# Designing a nanobody against a Moraxella PIN domain protein

The surface this nanobody covers is almost entirely helical, a mix of hydrophobic, polar and charged side chains on a PIN domain-containing protein from Moraxella. All structures and effects on binding described here come from computer modelling, not measurement.

Target sequence: MNKSCFFDSNILIYAMSDDYPKNQIAQELLNTHHVVISTQVINEFCNVMIKKRYVDFDKLTYIISAFANDYDILTVDTKLAIHALNIKAKYHYSYWDSLMIACALQSNTPILYSEDMHHNHIIENKLTIINPFYKENP

Starting nanobody: QVQLVESGGGLVRTGGSLRLSCAASGSLSPLTQSKWYRQAPGLQREWIATIFNPDLIFYASSVEGRFTGSRENEETVYLYLNNLEPEDTAVYYCEVTDLEIKETYWGQGTQVTVSS

Structure prediction before any mutation:
């Protein structure tokens, strides 16, 4: 019964942090939904985990392996980069946010969970961006 | 093949405690991920906890602060249930994934019944 949803890297990062209550909200979302992410999300996650040291570095490979087991991971390619440029031109998000949106559209998920984008923004009549930390989620 | 056996369930009163265990009968690689689920009659299975490693455990909000997961050795995973309520009545299942070979194993479940 879990909905397929696309997740921005900040949700995974909060889940690993001690930033209560955002960490708990993120943890529950990631374990009660069918999670879709991209290789962009993986790379952003790794970069932040290394800098912030929320987990021991020697555990990071293990965590990425767990993500690969549990989540559907979309590989970012040139077609998605071109789609991101079109999204940026139309909706005026940053390139990296537009790539996130392009990946979510490609995955056919109805929801993109992210803290940093416009809450409740509907993209292409297909994708709703939701900030789960506003208490307005379903 | 690896088989998982849950145990430790039973009948307890409200406010009571139980320790559930999930024991593997066979060799698992050092890289494993463990999860606990529960299912009450007529309801869908509910995620309870994900144990990444001893220092990183995710819990469902319904049990946070009351339930504690742990892994005390390579073959046994535990779930400590404290301050139990009638709503915790369910069959509890463990799931263990060997991340190296990408194989996931389930146990048969153990019944927990919490009386008023």
């Amino acid at each position: 019964m879990n909905k397929s949803c696309f997740f921005d890297s900040n949700i995974l990062i909060y889940a690993m942090s001690d930033d209560y209550p955002k960490n708990q909200i993120a943890q529950e979302l990631l374990n009660t939904h069918h999670v879709v992410i991209s290789t962009q999300v993986i790379n952003e996650f790794c970069n932040v985990m290394i800098k912030k040291r929320y987990v021991d570095f020697d555990k990071l490979t293990y965590i990425i392996s767990a993500f690969a087991n549990d989540y559907d991971i979309l590989t970012v390619d040139t077609k998605l980069a071109i789609h991101a440029l079109n999204i940026k031109a139309k909706y005026h998000y940053s390139y990296w946010d537009s790539l996130m949106i392009a990946c979510a559209l490609q995955s056919n998920t109805p929801i993109l969970y992210s803290e940093d984008m416009h809450h409740n923004h509907i993209i292409e009549n297909k994708l709703t961006i939701i900030n789960p930390f506003y208490k307005e989620n379903p | 093949q690896v088989q998982l056996v849950e145990s430790g369930g039973g009948l307890v009163r409200t406010g009571g405690s139980l320790r559930l265990s999930c024991a593997a009968s066979g060799s698992l690689s050092p890289l494993t991920q463990s999860k606990w689920y529960r299912q009450a009659p007529g309801l869908q299975r509910e995620w309870i906890a994900t144990i990444f490693n001893p220092d990183l455990i995710f819990y469902a909000s319904s049990v946070e602060g009351r339930f504690t997961g742990s892994r005390e050795n390579e073959e046994t995973v535990y779930l400590y249930l404290n301050n139990l309520e009638p709503e915790d009545t369910a069959v509890y299942y463990c799931e263990v994934t060997d991340l190296e070979i990408k194989e996931t194993y389930w146990g048969q479940g153990t019944q927990v019944t919490v009386s008023s």

Numbering is sequential along each chain, not by an antibody scheme. At the start, the binder's CDR1 meets target Y62 and D70, while CDR3 lies against Y62, A66 and N69. CDR2 and the framework extend across target A15, M16, Q24, Q27, E28 and N31.

Each round mutates the working design, the best so far, and is compared with it. Mutations always refer to the binder and carry forward only when they improve on that design.

## Round 1: T32V, Q33R and K102R

What happens with T32V and Q33R in CDR1 and K102R in CDR3? The modelled interface improves, and all three are kept. Q33 hydrogen-bonds to target D70, whereas positively charged R33 forms a salt bridge with it. V32 retains the backbone hydrogen bond to target Y62, R102 newly grazes target N69, and binder L56 gains target I63. The charge pair is a plausible cause, though no mutation is tested alone.

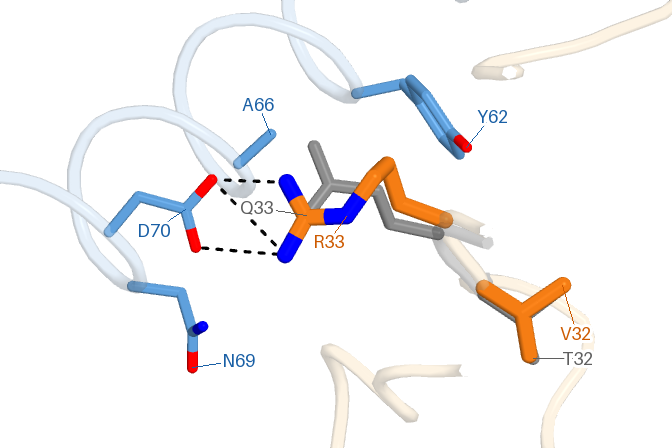
Q33R and T32V near target Y62 and D70, with old side chains in gray, new ones in orange and target residues in blue. Dashes in these pictures mark polar contacts in a single prediction; the description keeps to bonds found in a majority of the models.

## Round 2: F58T and R102T

How does the binder respond to F58T in CDR2 together with R102T? Computed binding goes down sharply. The F58 ring rests against target A15, M16 and Q27, but the smaller threonine reaches only Q27. Position 102 brushes target N69 either way, so lost hydrophobic contact at 58 seems the likelier cause.

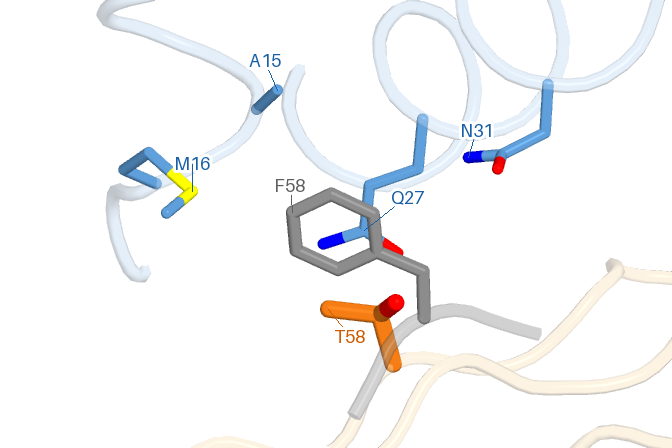
F58T beside target A15, M16 and Q27.

## Round 3: R33G, K35E and L56I

What follows from R33G and K35E in CDR1, plus L56I in CDR2? The nanobody is much less likely to bind, by the model, which cannot place it reliably. Glycine removes the side chain that pairs with target D70, and E35 puts a negative charge near that same acid. Isoleucine also reshapes a side chain that touches target M16 and I63. Any of these could contribute.

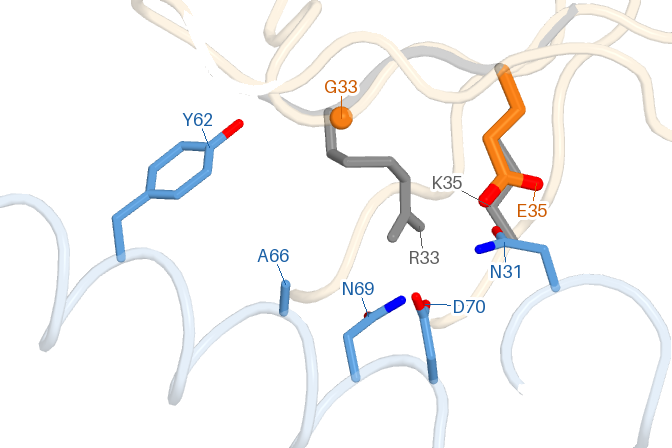
K35E and R33G near target N31 and D70, with the variant laid onto the earlier pose.

## Round 4: F58N

What does F58N do on its own? The modelled interaction gets much weaker. Asparagine keeps target Q27 but loses A15 and M16, and binder W47 loses touch with target E28. This isolated change suggests that a small amide is a poor substitute for a broad nonpolar ring over alanine and methionine.

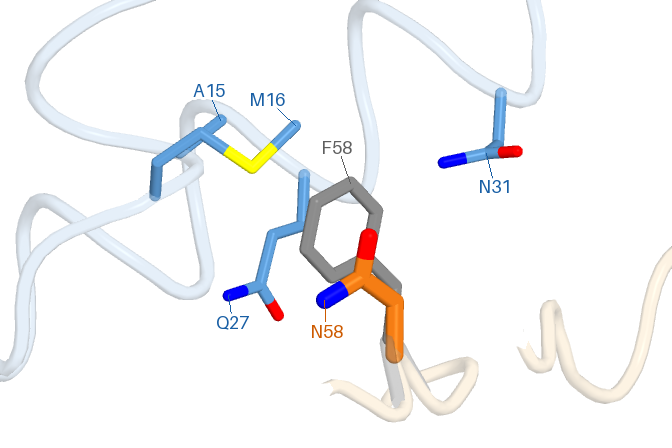
F58N with target A15, M16 and Q27.

## Round 5: D55G, F58D and L99G

How do D55G and F58D in CDR2 combine with L99G in CDR3? The modelled interface deteriorates severely, leaving no trustworthy pose. The mutations remove D55's salt bridge to target K59, replace the F58 ring with a charge, and strip away the leucine lying against target Y62, A66 and N69. Their effects cannot be separated.

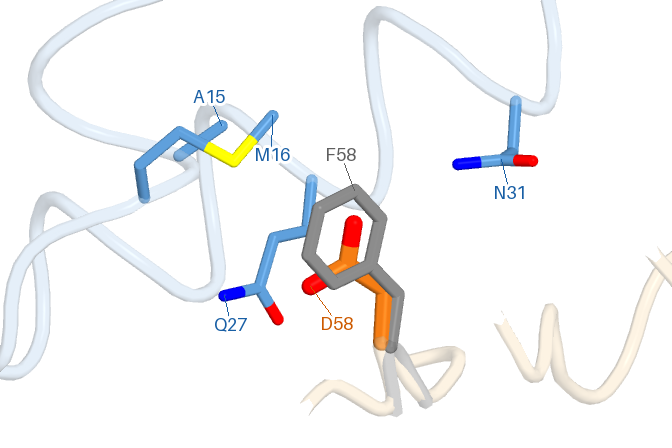
F58D near target A15, M16 and Q27, with the variant superimposed on the earlier pose.

## Round 6: F58L and T97N

What about F58L, paired with T97N in CDR3? Computed binding drops steeply, and the binder's placement becomes uncertain. Leucine is hydrophobic but lacks the flat face that F58 offers target A15, M16 and Q27. Shape may therefore matter, although replacing T97, which skims target N69, could also be responsible.

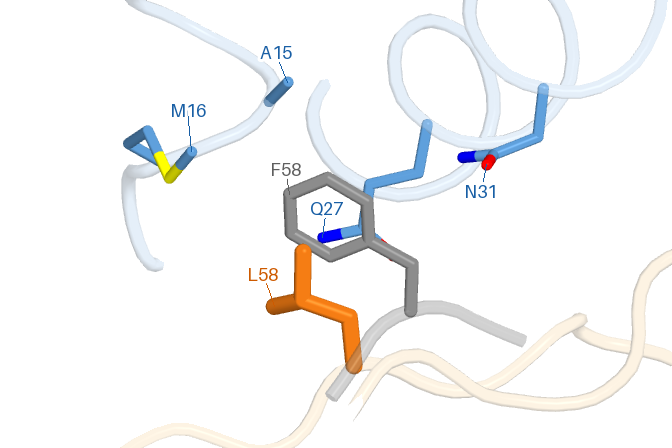
F58L alongside target A15, M16 and Q27.

## Round 7: N53D and P54D

What comes of adding two acids to CDR2, N53D and P54D? The modelled interaction gets stronger, and both join the working design. N53 only grazes target K59, while D53 forms a salt bridge with it. Position 54 has no lasting contact before or after. Elsewhere, binder K35 replaces T50 in hydrogen-bonding to target N31, and binder W47 and S61 gain target Q27 and Q24, respectively. Complementing the lysine's charge probably helps, but D54 may contribute indirectly.

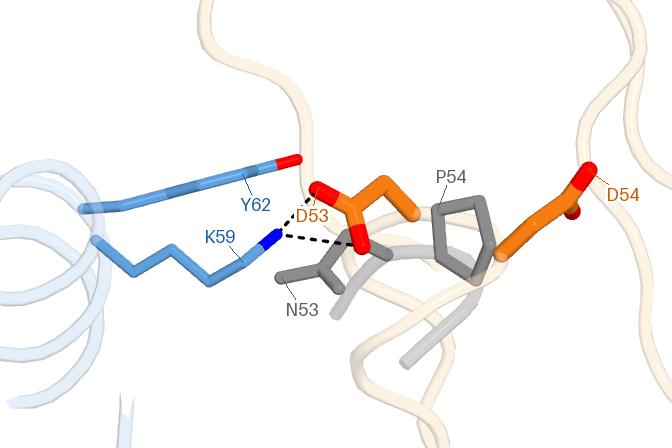
N53D and P54D near target K59 and Y62.

## Round 8: F52W, T97I and L99E

How does the design fare with F52W in CDR2 and T97I and L99E in CDR3? By the model, it is far less likely to bind. W52 keeps phenylalanine's contacts with target Y62 and A66 and adds M16 and I63, though binder L56 loses I63. I97 gives up target N69, while E99 hydrogen-bonds to it but loses S65. Burying a charge where leucine sits may be costly, and new contacts evidently guarantee no gain.

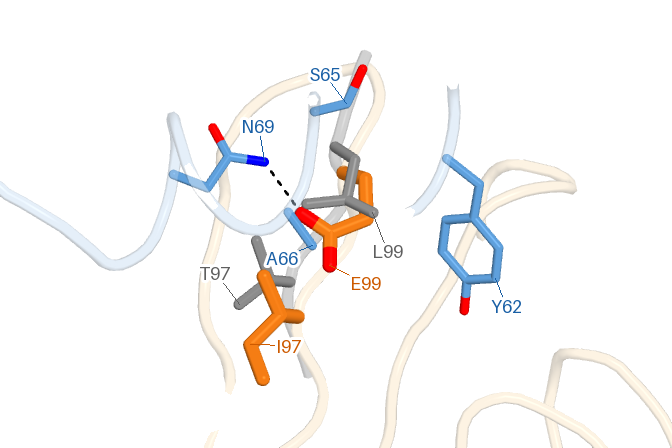
L99E and T97I with target Y62, S65, A66 and N69.

## Round 9: F58Y, L99V and R102K

What is the effect of three conservative swaps, F58Y, L99V and R102K? Computed binding falls a long way. Y58 touches target M16 and Q27, just as F58 now does. The shorter V99 keeps target S65 and A66 but loses Y62 and N69, and K102 lacks arginine's hydrogen bond to the target A68 backbone. The contacts point toward CDR3, without clearing tyrosine.

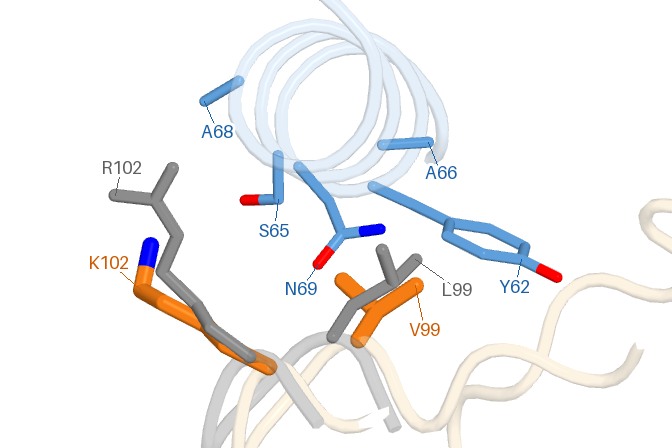
L99V and R102K near target Y62, S65, A66, A68 and N69.

## Round 10: R33K and L99S

Where do R33K and L99S leave the binder? The modelled interaction becomes far weaker, with no dependable pose. Lysine preserves the charge but lacks the forked tip that arginine presents to target D70. Serine is small and polar where leucine spans target Y62, S65, A66 and N69. Either substitution could matter.

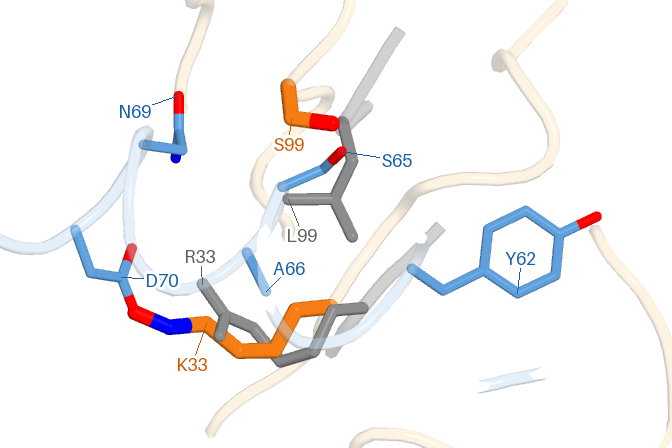
L99S and R33K beside target Y62, A66, N69 and D70.

## Round 11: L31F, F52I and L99I

What if hydrophobic residues are exchanged through L31F in CDR1, F52I and L99I? The modelled interface deteriorates greatly. F31 touches target Y62 as leucine does, but I52 loses the backbone hydrogen bond to Y62 and the packing against Y62 and A66. Like valine, I99 reaches only target S65 and A66. Branching close to the backbone may fit these sites poorly.

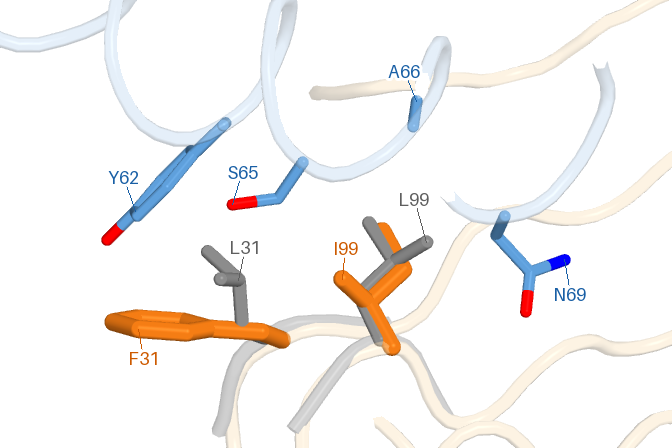
L99I and L31F around target Y62, S65 and A66.

## Round 12: L31Y, D53V and F58G

What do L31Y, D53V and F58G do together? Computed binding goes down, and the pose shifts. Y31 still meets target Y62, V53 trades the K59 salt bridge for contact with I63, and G58 scarcely reaches Q27. Binder V32 and F52 lose their backbone hydrogen bonds to target Y62. The decline is milder than with F58N, perhaps because binder F52 and L56 move in to cover target M16.

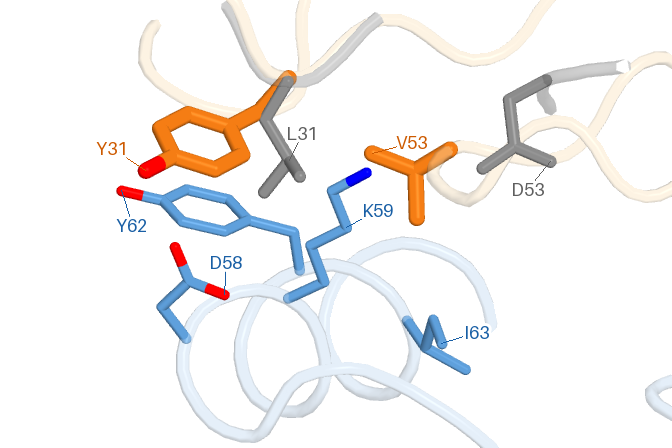
D53V and L31Y near target K59, Y62 and I63, with the old binder laid onto the new pose.

## Round 13: T97S

What does removing one methyl group through T97S do? The modelled interface improves greatly, and S97 enters the working design. Threonine merely rests against target N69, whereas serine hydrogen-bonds to it, and binder T104 now does so too. This comes despite binder R102 losing its hydrogen bond to target A68, and binder S61 losing target Q24. The smaller side chain probably lets the hydroxyl align with N69's amide.

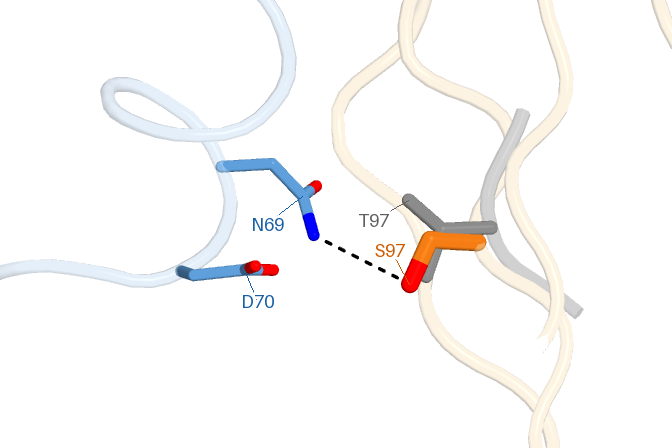
T97S beside target N69 and D70.

## Round 14: S97Y

What happens when S97Y puts that hydroxyl on a ring? The design becomes much less likely to bind, by the model. Tyrosine hydrogen-bonds to target S65 instead of N69 and leans against A66 and N69. Meanwhile, binder V32 and F52 lose their backbone hydrogen bonds to target Y62, and F52 loses its packing there. The added bulk seems to dislodge the neighbouring loops.

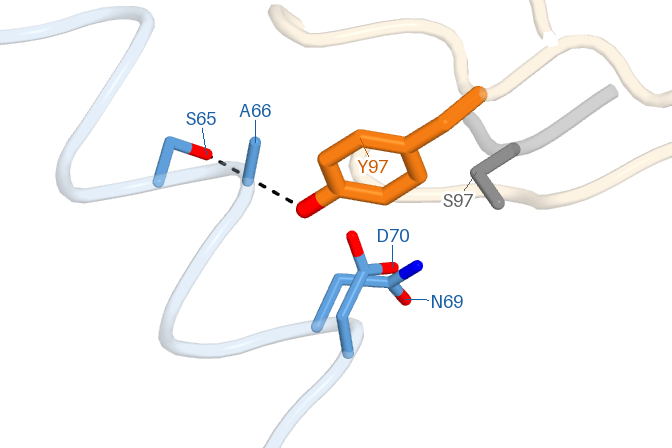
S97Y with target S65, A66 and N69.

## Round 15: R102F

How does R102F, exchanging a charge for a ring, affect the interface? Computed binding holds about steady, so R102 stays. Arginine touches target A68, and phenylalanine touches both A68 and N69. In this design, the positive charge appears dispensable.

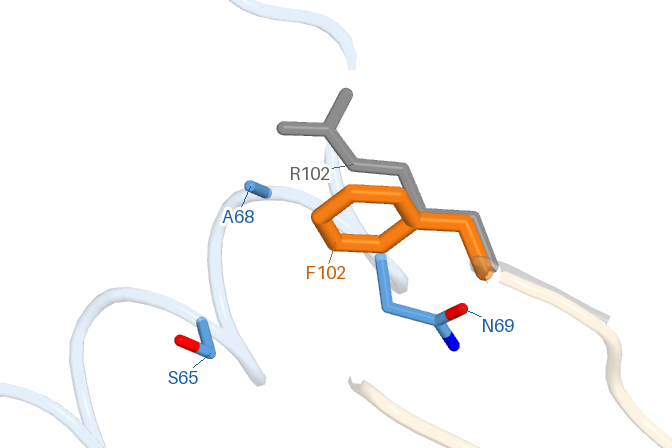
R102F next to target A68 and N69.

## Round 16: R33I, D53E and R102Y

What results from R33I, D53E and R102Y? The modelled interaction weakens drastically. I33 loses the salt bridge to target D70 and only brushes A66. E53, although still acidic, lies against target Y62 instead of pairing with K59. Y102 makes the same contacts as the tolerated phenylalanine, so the lost salt bridges are the likelier explanation.

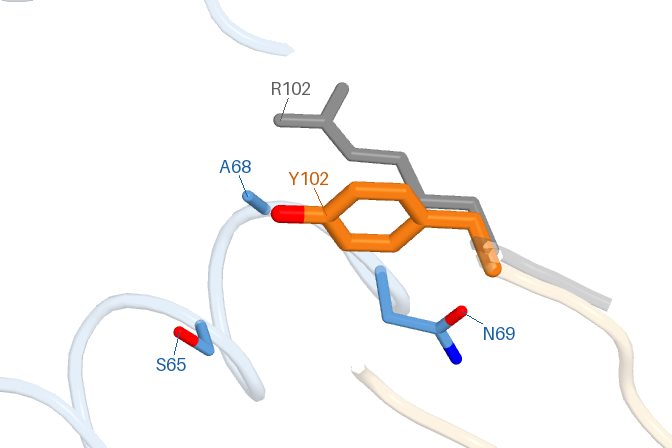
R102Y near target S65, A68 and N69.

## The resulting nanobody

The best design overall comes from round 13 and carries T32V, Q33R, N53D, P54D, T97S and K102R. Its computed binding is far above the start's, and its predicted interface is confident.

Final sequence: QVQLVESGGGLVRTGGSLRLSCAASGSLSPLVRSKWYRQAPGLQREWIATIFDDDLIFYASSVEGRFTGSRENEETVYLYLNNLEPEDTAVYYCEVSDLEIRETYWGQGTQVTVSS

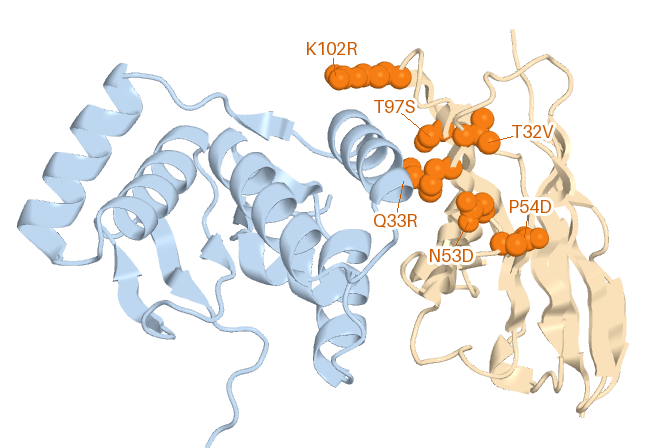
The whole final complex, with the target pale blue, the binder pale orange and side chains that differ from the start as orange spheres.

## What this target wants

The predictions favor nonpolar cover around target Y62 and A66, supplied by binder F52 and L99, with backbone hydrogen bonds from V32 and F52 to Y62. They also favor phenylalanine at 58 over target M16 and Q27, and a small hydroxyl at 97 facing target N69. Opposite charges complete the fit: binder R33 and K35 pair with target D70, and binder D53 with target K59. Position 102 accepts arginine or phenylalanine.

The clearest things to avoid, by the model, are a small polar residue such as asparagine at 58 and a bulky ring at 97. Replacing L99 or F52, or giving up the salt bridges, also accompanies weaker predicted binding, though that evidence comes only from combined mutations.